# A nanobody against a ubiquinol-cytochrome c chaperone domain

A hydrophobic patch bordered by charges of both signs poses a chemical problem: a binder must cover the nonpolar surface while accommodating neighbors that prefer water. The target, a ubiquinol-cytochrome c chaperone domain-containing protein from Alphaproteobacteria, presents such a site on a largely helical face. All structures and binding effects described here are computed, not measured.

Target sequence: MPWSLKPLADLLPWGGPWGSGAPQADDLYDAIMAQARLPIYYQRLGVPDTLNGRFVMLSLHLFAVLHRLKEAGGQDAAKTRTAPQTMARATAQALSDRFAADMETVLREIGTGDLAVPKKVRKLVAQGASLLEGYERAVAAGGDALEVAIADALPLDASPARAASAQLTPYMSQVLQDLSAQPLEAICKGRIRFPELSSA

Starting nanobody sequence: QVQLVESGGGLVQPGGSLRLSCAASRSVSSFFYVGWYRQAPGKERESVASHFRRRPPEYADSVKGRFTISRDNAKNTVYLQMNSLKPEDTAVYYCTTEPGLFSPFSWGQGTQVTVSS

Modelled complex:
């Protein structure tokens, strides 16, 4: 099974003592968020500038980085790990924790009552994990599968979703390729590079 | 939801300085993102300066070392200090914010900056 947000969450309790124990993972997560919120997606590429559209854009960029960290992290069943493999796995766990914390922040910002927050956070995290698993299967399948998965994730009717996905997919394919070529240590420190998006 | 009003633009000679202000209808200390964009006639709107969460401010290469973004929580205002102005800086300048983590962008109406002799 490919590495995903959900299996990482199952290995560690949410809200545990590691929430701020990887300051470099905080920088990485904020770099991911900064890229996922670029105006061009919402102004030019057809992604709705809504909570759900922003959730999808975050899920895509988080997927790309977690996918790269999975490549570096070694097998789940391994008895021993190198220092880089340990760093990759710790970074992925910290990103998952930051994602869950931000889902709580979003829910509180929109006025979710204190008693409802834990259930709704679990729902958003599960929804995020489901999207990431779908993207992972699509990358493994090749062909048009990623374009289909992105179109299915977007909060749009079928025709505009396909149009937006057709523009996003070449960009996301380039993100995946560029991350594969970048040094693991730089990525884990939050010094990642994303492809430049040109105005049409 | 959030209303933004820019001020402080005007005509200035090359080498001069201006400070743009962006008054917000809600507390600027809570904003996840604040930014300044500019648009010259016939060109697309481009990012000039931005500040997201706890990251250091980021600047376009063309303005690094000359422009500074800041917030003043007491005055509920975001600033763009522009020094060593050049004719190429002539544009309408827009303030923008994302007040919450997944909030849509809010934009001001813009303020004209003209740099000429």
């Amino acid at each position: 099974m490919p590495w995903s947000l959900k299996p990482l969450a199952d290995l560690l309790p949410w809200g545990g003592p590691w929430g701020s124990g990887a300051p470099q993972a905080d920088d990485l997560y904020d770099a991911i968020m900064a890229q996922a919120r670029l105006p061009i997606y919402y102004q030019r590429l057809g992604v709705p500038d809504t909570l759900n559209g922003r959730f999808v854009m975050l899920s895509l960029h988080l997927f790309a980085v977690l996918h790269r960290l999975k490549e570096a992290g070694g097998q789940d069943a391994a008895k021993t790990r190198t220092a880089p493999q340990t760093m990759a796995r710790a970074t992925a766990q910290a990103l998952s924790d930051r994602f869950a914390a931000d889902m709580e922040t979003v829910l509180r910002e929109i006025g979710t009552g204190d008693l409802a927050v834990p259930k709704k956070v679990r729902k958003l995290v599960a929804q995020g994990a489901s999207l990431l698993e779908g993207y992972e299967r699509a990358v493994a399948a090749g062909g048009d599968a990623l374009e289909v998965a992105i179109a299915d994730a977007l909060p749009l009717d079928a025709s505009p979703a396909r149009a937006a996905s057709a523009q996003l997919t070449p960009y996301m394919s380039q993100v995946l390729q560029d991350l594969s070529a970048q040094p693991l240590e730089a990525i884990c420190k939050g010094r990642i590079r994303f492809p430049e998006l040109s105005s049409a | 939801q959030v209303q933004l009003v820019e001020s402080g633009g005007g005509l200035v000679q090359p080498g001069g300085s201006l400070r743009l202000s962006c008054a917000a209808s809600r507390s600027v200390s809570s904003f996840f993102y604040v930014g300044w964009y500019r648009q010259a006639p016939g060109k697309e709107r481009e990012s000039v300066a931005s500040h997201f969460r706890r990251r250091p401010p980021e600047y376009a290469d063309s303005v690094k070392g000359r422009f500074t973004i800041s917030r003043d929580n007491a005055k509920n205002t975001v600033y763009l200090q522009m020094n060593s102005l050049k004719p190429e800086d002539t544009a309408v300048y827009y303030c923008t914010t994302e007040p919450g983590l997944f909030s849509p962008f809010s934009w001001g109406q813009g303020t004209q900056v003209t740099v000429s002799s």

Numbering is sequential along each chain and follows no antibody scheme. All mutations are in the binder.

## The CDR2 edge and CDR3 tip

The first design changes Tyr33 to Asn, Phe52 to Tyr, Arg53 to Lys and Arg54 to Phe, and predicted binding is far weaker than at the start. Originally, the two aromatics touch target Arg37, and both CDR2 arginines form salt bridges with target Asp30. Lost packing and charge pairing may contribute, but the variant cannot be placed reliably.

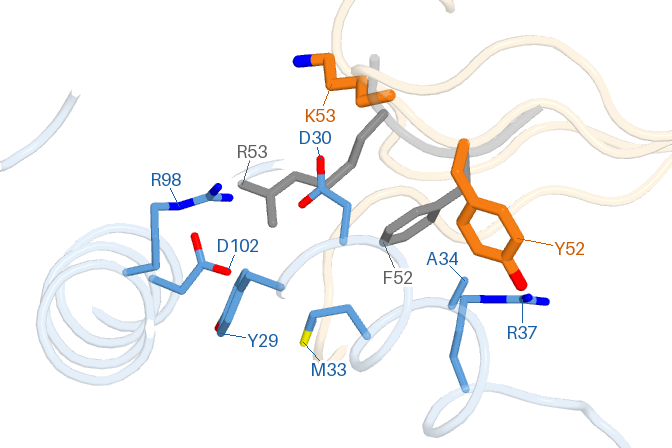
Phe52 to Tyr and Arg53 to Lys are overlaid on the earlier pose near target Asp30, Met33 and Asp102, with old side chains gray, new ones orange and target residues blue. Only one of the repeated predictions is pictured each time, with dashes for its possible hydrogen bonds; the text goes by what most predictions agree on, which may be fewer bonds.

Mutating Leu101 to Lys is computed to be highly unfavorable. This CDR3 leucine lies against target Met33, Asp102 and Val106. Lysine may be costly to bury with the surrounding loop unchanged, although no dependable pose confirms this.

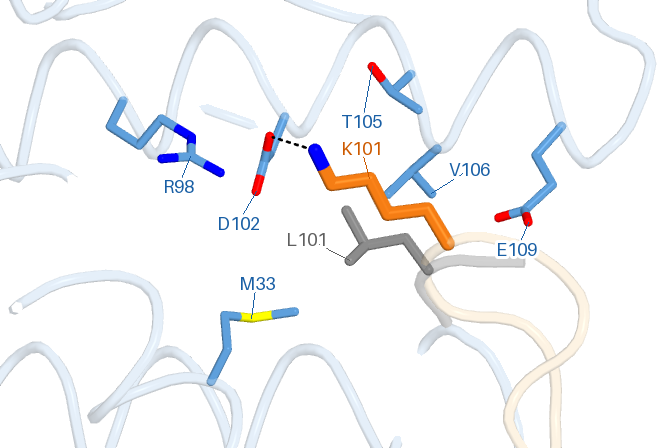
Leu101 to Lys is shown with target Met33, Asp102 and Val106.

With Arg53 to Lys, Gly100 to Thr, Ser103 to Gln and Pro104 to His, the modelled interface deteriorates sharply. In the starting CDR3, Ser103 makes a backbone hydrogen bond with target Arg54, and Pro104 rests on target Asp49. Replacing glycine and proline could reshape the loop, but the new geometry is uncertain.

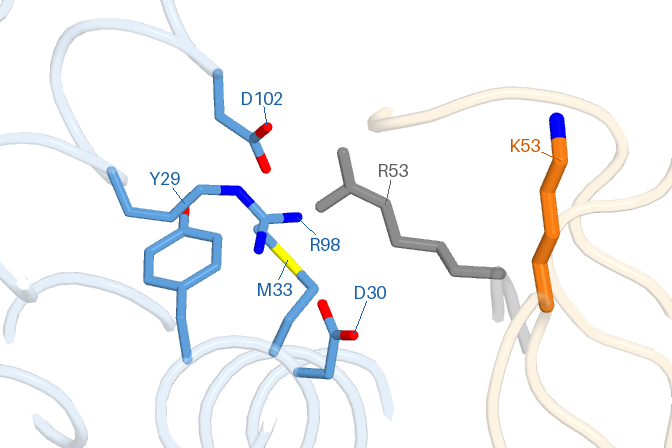
Arg53 to Lys appears beside target Asp30, Arg98 and Asp102.

Phe102 to Trp scores far below the starting design. The phenylalanine occupies the hydrophobic patch, among target Met33, Leu51, Phe55, Leu58, Met103 and Val106. The larger indole yields no convincing pose, suggesting that this version of the loop cannot accommodate it.

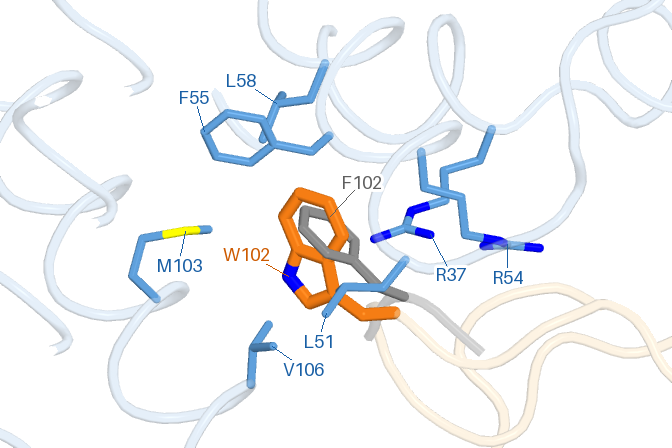
Phe102 to Trp is drawn among target Leu51, Phe55, Leu58 and Met103.

Combining Phe32 to Val, Glu98 to Leu, Ser103 to Glu and Pro104 to Asp is predicted to be severely damaging. Binder Glu98 initially pairs with target Arg37 and Arg54. The design removes that charge and adds adjacent carboxylates further along CDR3; without a reliable structure, no single mutation can be blamed.

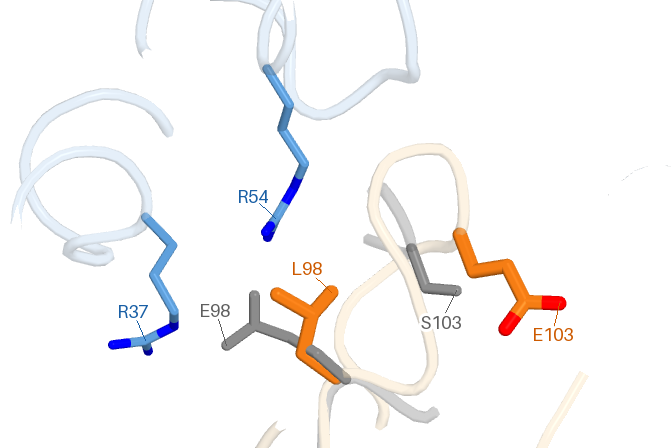
Glu98 to Leu and Ser103 to Glu are overlaid on the earlier pose near target Arg37 and Arg54.

A design with Phe32 to Ser, Arg53 to Phe, Arg55 to Lys and Leu101 to Arg has much weaker predicted binding. Phenylalanine cannot reproduce the salt bridges from binder Arg53 to target Asp30 and Asp102, and position 101 acquires a bulky cation. Either could matter, but the complex is unresolved.

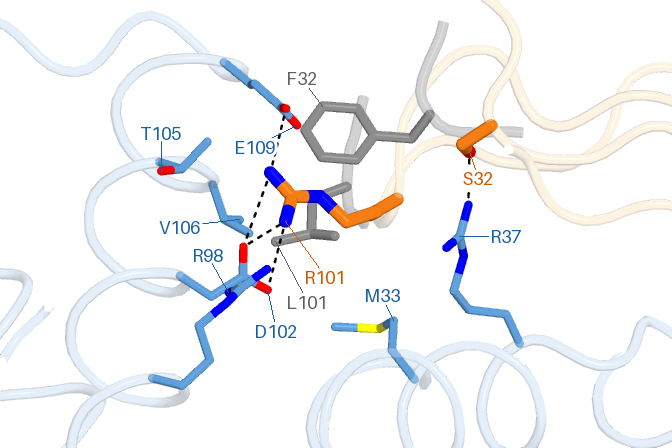
Leu101 to Arg and Phe32 to Ser are shown with target Met33, Asp102 and Glu109.

## Around target Asp30 and Met33

Arg55 to Leu is predicted to be tolerated, with essentially no change. The CDR2 arginine lies against target Asp30 and Ala31; leucine retains the former contact, while binder Leu101 gains one with target Thr105. Charge at position 55 seems dispensable here. The starting sequence remains the best design so far.

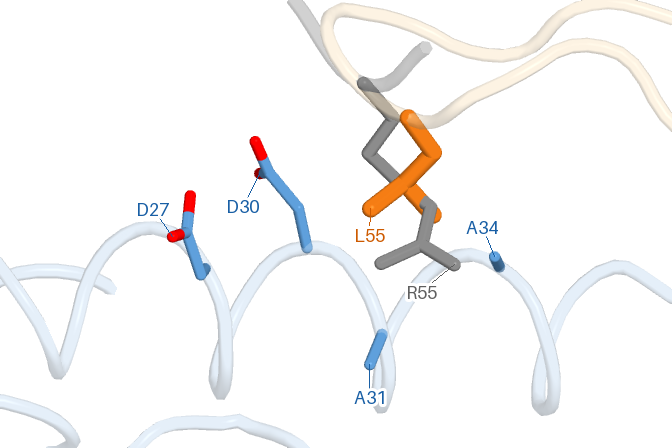
Arg55 to Leu appears beside target Asp30 and Ala31.

Together, Phe52 to Lys, Arg53 to Gln, Phe102 to Leu and Phe105 to Trp are computed to be very unfavorable. They remove the ring against target Ala34, neutralize a partner of target Asp30, shrink the side chain in the hydrophobic patch and add bulk near target Pro39. No trustworthy pose distinguishes these effects.

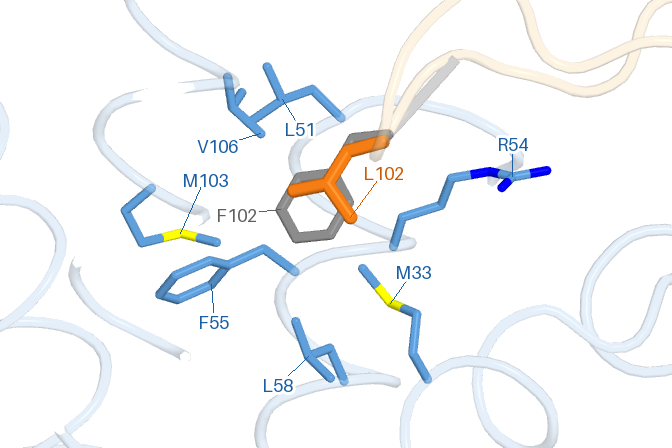
Phe102 to Leu is drawn among target Leu51, Phe55 and Leu58.

Changing Phe52 to Tyr, Arg53 to Asn, Arg55 to Lys and Leu101 to Tyr makes predicted binding far weaker. Binder Phe52 and Leu101 originally both touch target Met33. Enlarging them while removing the charge at position 53 may disturb that region, though the new contacts are unknown.

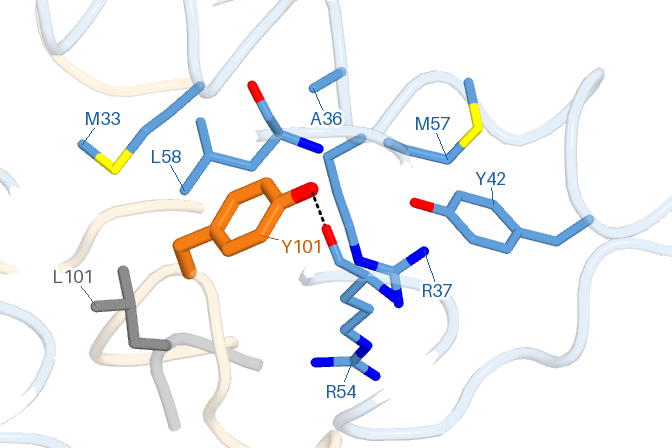
Leu101 to Tyr is shown with target Met33, Arg37 and Arg54.

After mutation of Arg55 to Asn, the design scores far below the start. No credible pose emerges. Since leucine is tolerated, charge loss alone is an unlikely cause; the short, polar amide may fit less well beside target Asp30, but the contacts do not explain so large an effect.

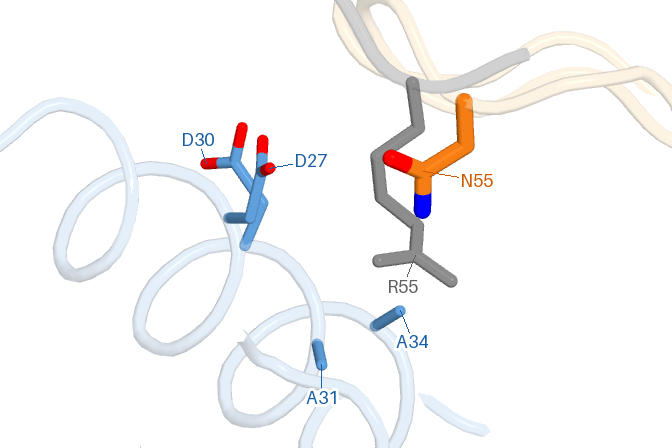
Arg55 to Asn appears beside target Asp30 and Ala31.

Leu101 to Tyr, now alone, is predicted to be strongly damaging. Tyrosine keeps contact with target Met33 but leaves target Asp102 and Val106 for Ala36, Arg37, Arg54 and Leu58, hydrogen bonding to the target backbone. Meanwhile, binder Phe102 loses target Leu58, binder Arg53 loses its salt bridge to target Asp102, and binder Arg55 leaves target Asp30. The ring apparently gains contacts at its neighbors' expense.

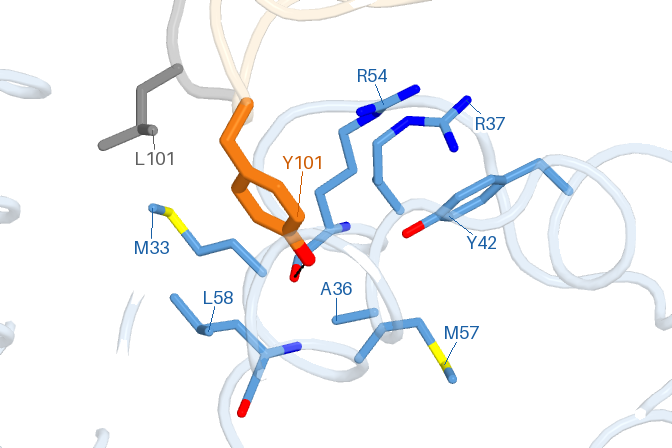
Leu101 to Tyr is drawn with target Ala36, Arg37, Arg54 and Leu58.

## CDR1, CDR3 and the target's arginines

With Tyr33 to Asp, the modelled interface deteriorates greatly. The CDR1 tyrosine rests against target Arg37. Aspartate could in principle pair with that arginine, yet the variant has no reliable placement, suggesting that a short carboxylate cannot replace the ring's packing.

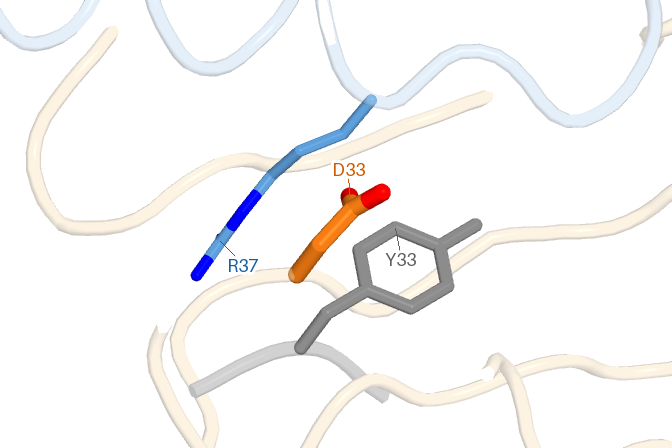
Tyr33 to Asp is shown beside target Arg37.

Ser103 to Lys is computed to be highly unfavorable. Serine's backbone hydrogen bond to target Arg54 places it near positive charge. A long cation could introduce repulsion or crowding, but its position cannot be established.

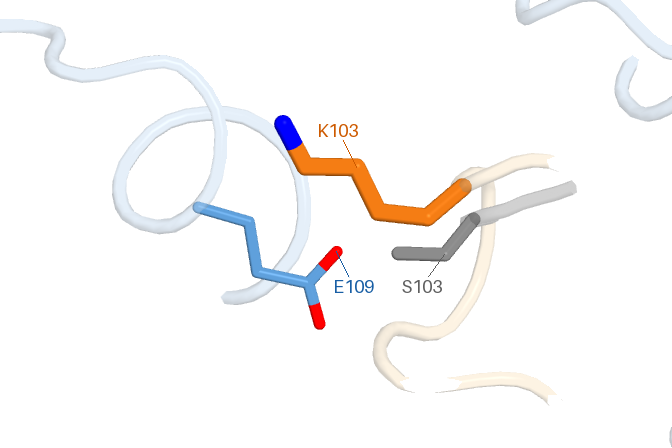
Ser103 to Lys appears with target Glu109.

Mutating Phe105 to Thr makes predicted binding stronger. The ring's packing against target Arg37, Pro39, Tyr42 and Arg54 gives way to a hydrogen bond with that last arginine, while the backbone bond to target Asp49 persists. A small hydroxyl side chain may suit this polar rim. Elsewhere, binder Arg53 trades its salt bridge with target Asp102 for contact with target Met33, and binder Leu101 loses its backbone bond to target Glu109. This becomes the best design so far.

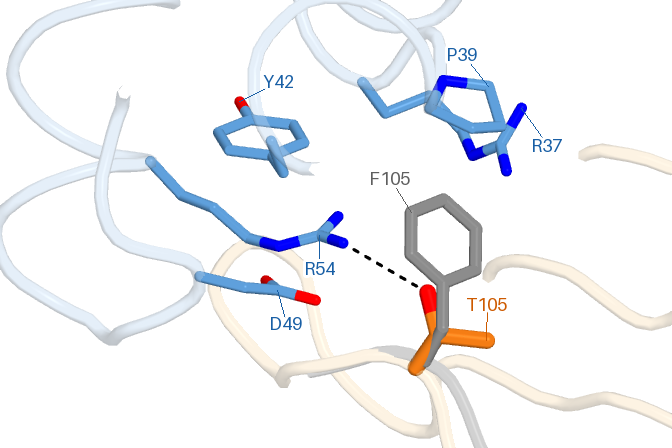
Phe105 to Thr is drawn with target Pro39, Tyr42, Asp49 and Arg54.

On that background, Phe32 to Tyr, Pro99 to Ala, Leu101 to Lys and Phe102 to Trp are jointly predicted to be advantageous, and all are carried forward. Binder Tyr32 settles against target Met33, while Ala99, like the proline, makes no persistent contact. Binder Lys101 forms a salt bridge with target Asp102 despite nearby target Arg98. Binder Trp102 keeps most of the phenylalanine's contacts, losing target Arg54 but adding target Met33 and Phe99. In CDR2, Arg55 replaces Arg53 as the partner of target Asp30 and also pairs with target Asp27.

The lysine and tryptophan each score far below the start when introduced alone. They may accommodate each other, or depend on binder Tyr32, Ala99 or Thr105; no design separates these possibilities.

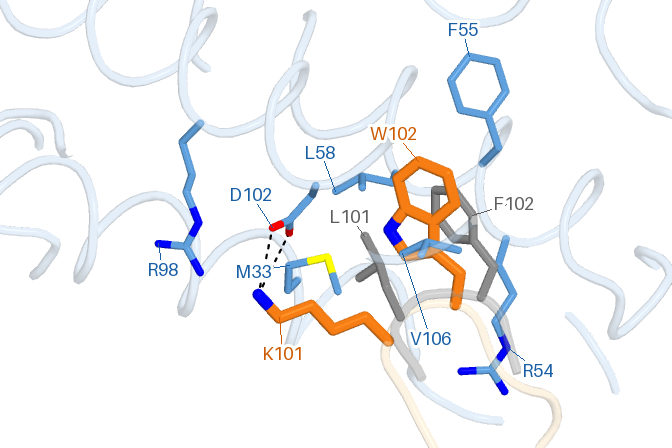
Phe102 to Trp and Leu101 to Lys are shown with target Met33, Phe55, Leu58 and Asp102.

Gly100 to Lys scores below the best design so far and is not retained. Glycine only grazes target Glu109, whereas lysine lies against it without forming a salt bridge. The added contact may not repay the loss of glycine's backbone freedom.

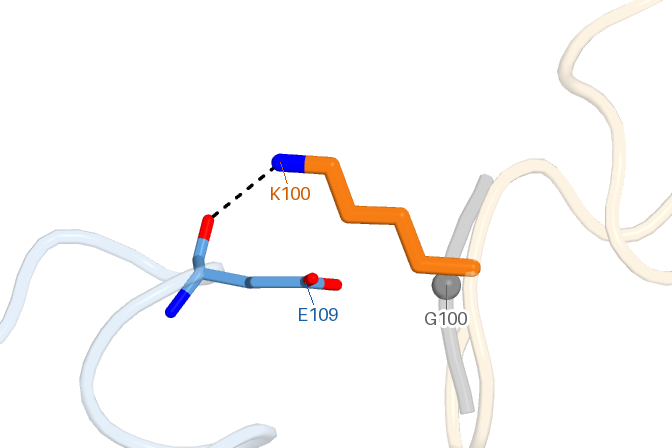
Gly100 to Lys appears beside target Glu109.

Changing Tyr32 to Asp is computed to be unfavorable, so tyrosine stays. Aspartate gives up the ring's contact with target Met33 and finds no lasting partner. Binder Phe52 and Arg53 regain target Met33 and Asp30, respectively, but binder Arg55 loses its salt bridges and framework Tyr37 leaves target Pro39. An uncharged ring seems better suited here.

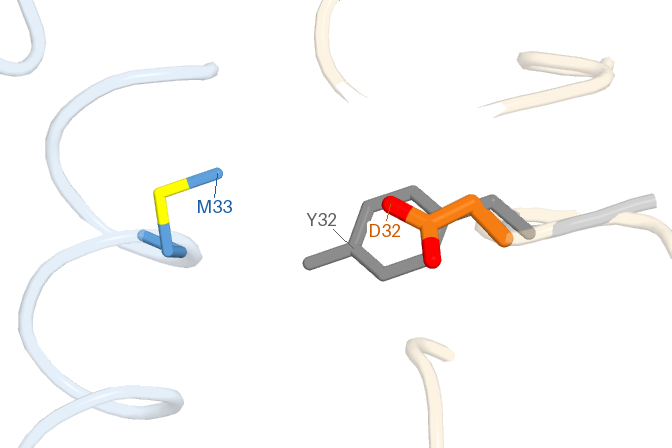
Tyr32 to Asp is drawn beside target Met33.

With Glu98 to Leu, the modelled interface improves, and the mutation is kept. Leucine forfeits the salt bridges to target Arg37 and Arg54 but still rests against the former. The pose shifts: binder Tyr32 leaves target Met33 to hydrogen bond with the backbone of target Ala34, binder Tyr33 moves from target Arg37 to Pro39, and framework Tyr37 reaches target Ile40. Binder Phe52 also leaves target Arg37. The new packing, with no carboxylate to desolvate, may outweigh the lost charge pairs.

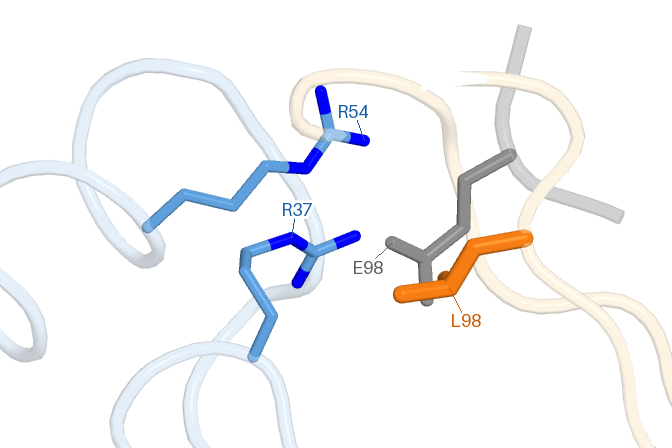
Glu98 to Leu is shown with target Arg37 and Arg54.

## The interface as a whole

The best design overall carries Tyr32, Leu98, Ala99, Lys101, Trp102 and Thr105. It scores far above the start, and its interface is predicted with confidence.

Final sequence: QVQLVESGGGLVQPGGSLRLSCAASRSVSSFYYVGWYRQAPGKERESVASHFRRRPPEYADSVKGRFTISRDNAKNTVYLQMNSLKPEDTAVYYCTTLAGKWSPTSWGQGTQVTVSS

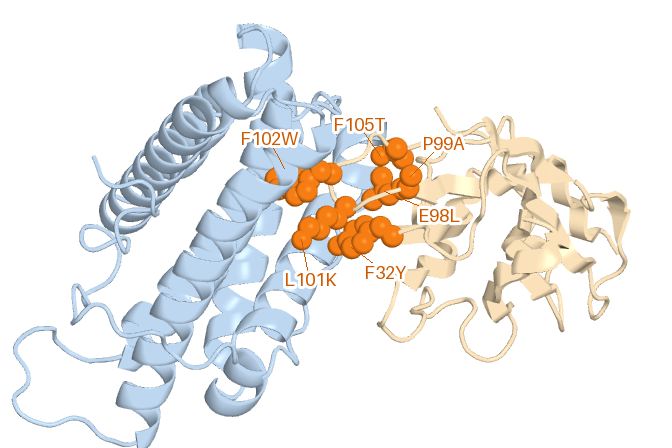
The final complex shows the target in pale blue and the binder in pale orange, with side chains that differ from the start as orange spheres.

The predictions favor a large aromatic at binder position 102, seated among target Met33, Leu51, Phe55, Leu58, Met103 and Val106. Beside it, they favor Lys101 paired with target Asp102, nonpolar Leu98 against target Arg37, and small, polar Thr105 hydrogen bonded to target Asp49. Binder aromatics at 32, 33 and 52 flank this center. Framework Tyr37 and Trp107 extend the interface over target Pro39, and framework Glu44 pairs with target Arg44.

In the backgrounds tested, the predictions disfavor aspartate at binder position 32 or 33, asparagine at 55, tyrosine at 101, and lysine in place of the small residues at 100 and 103. Binder Lys101 and Trp102 are favored only as part of the combined design, and neither is favored as an isolated mutation of the starting loop.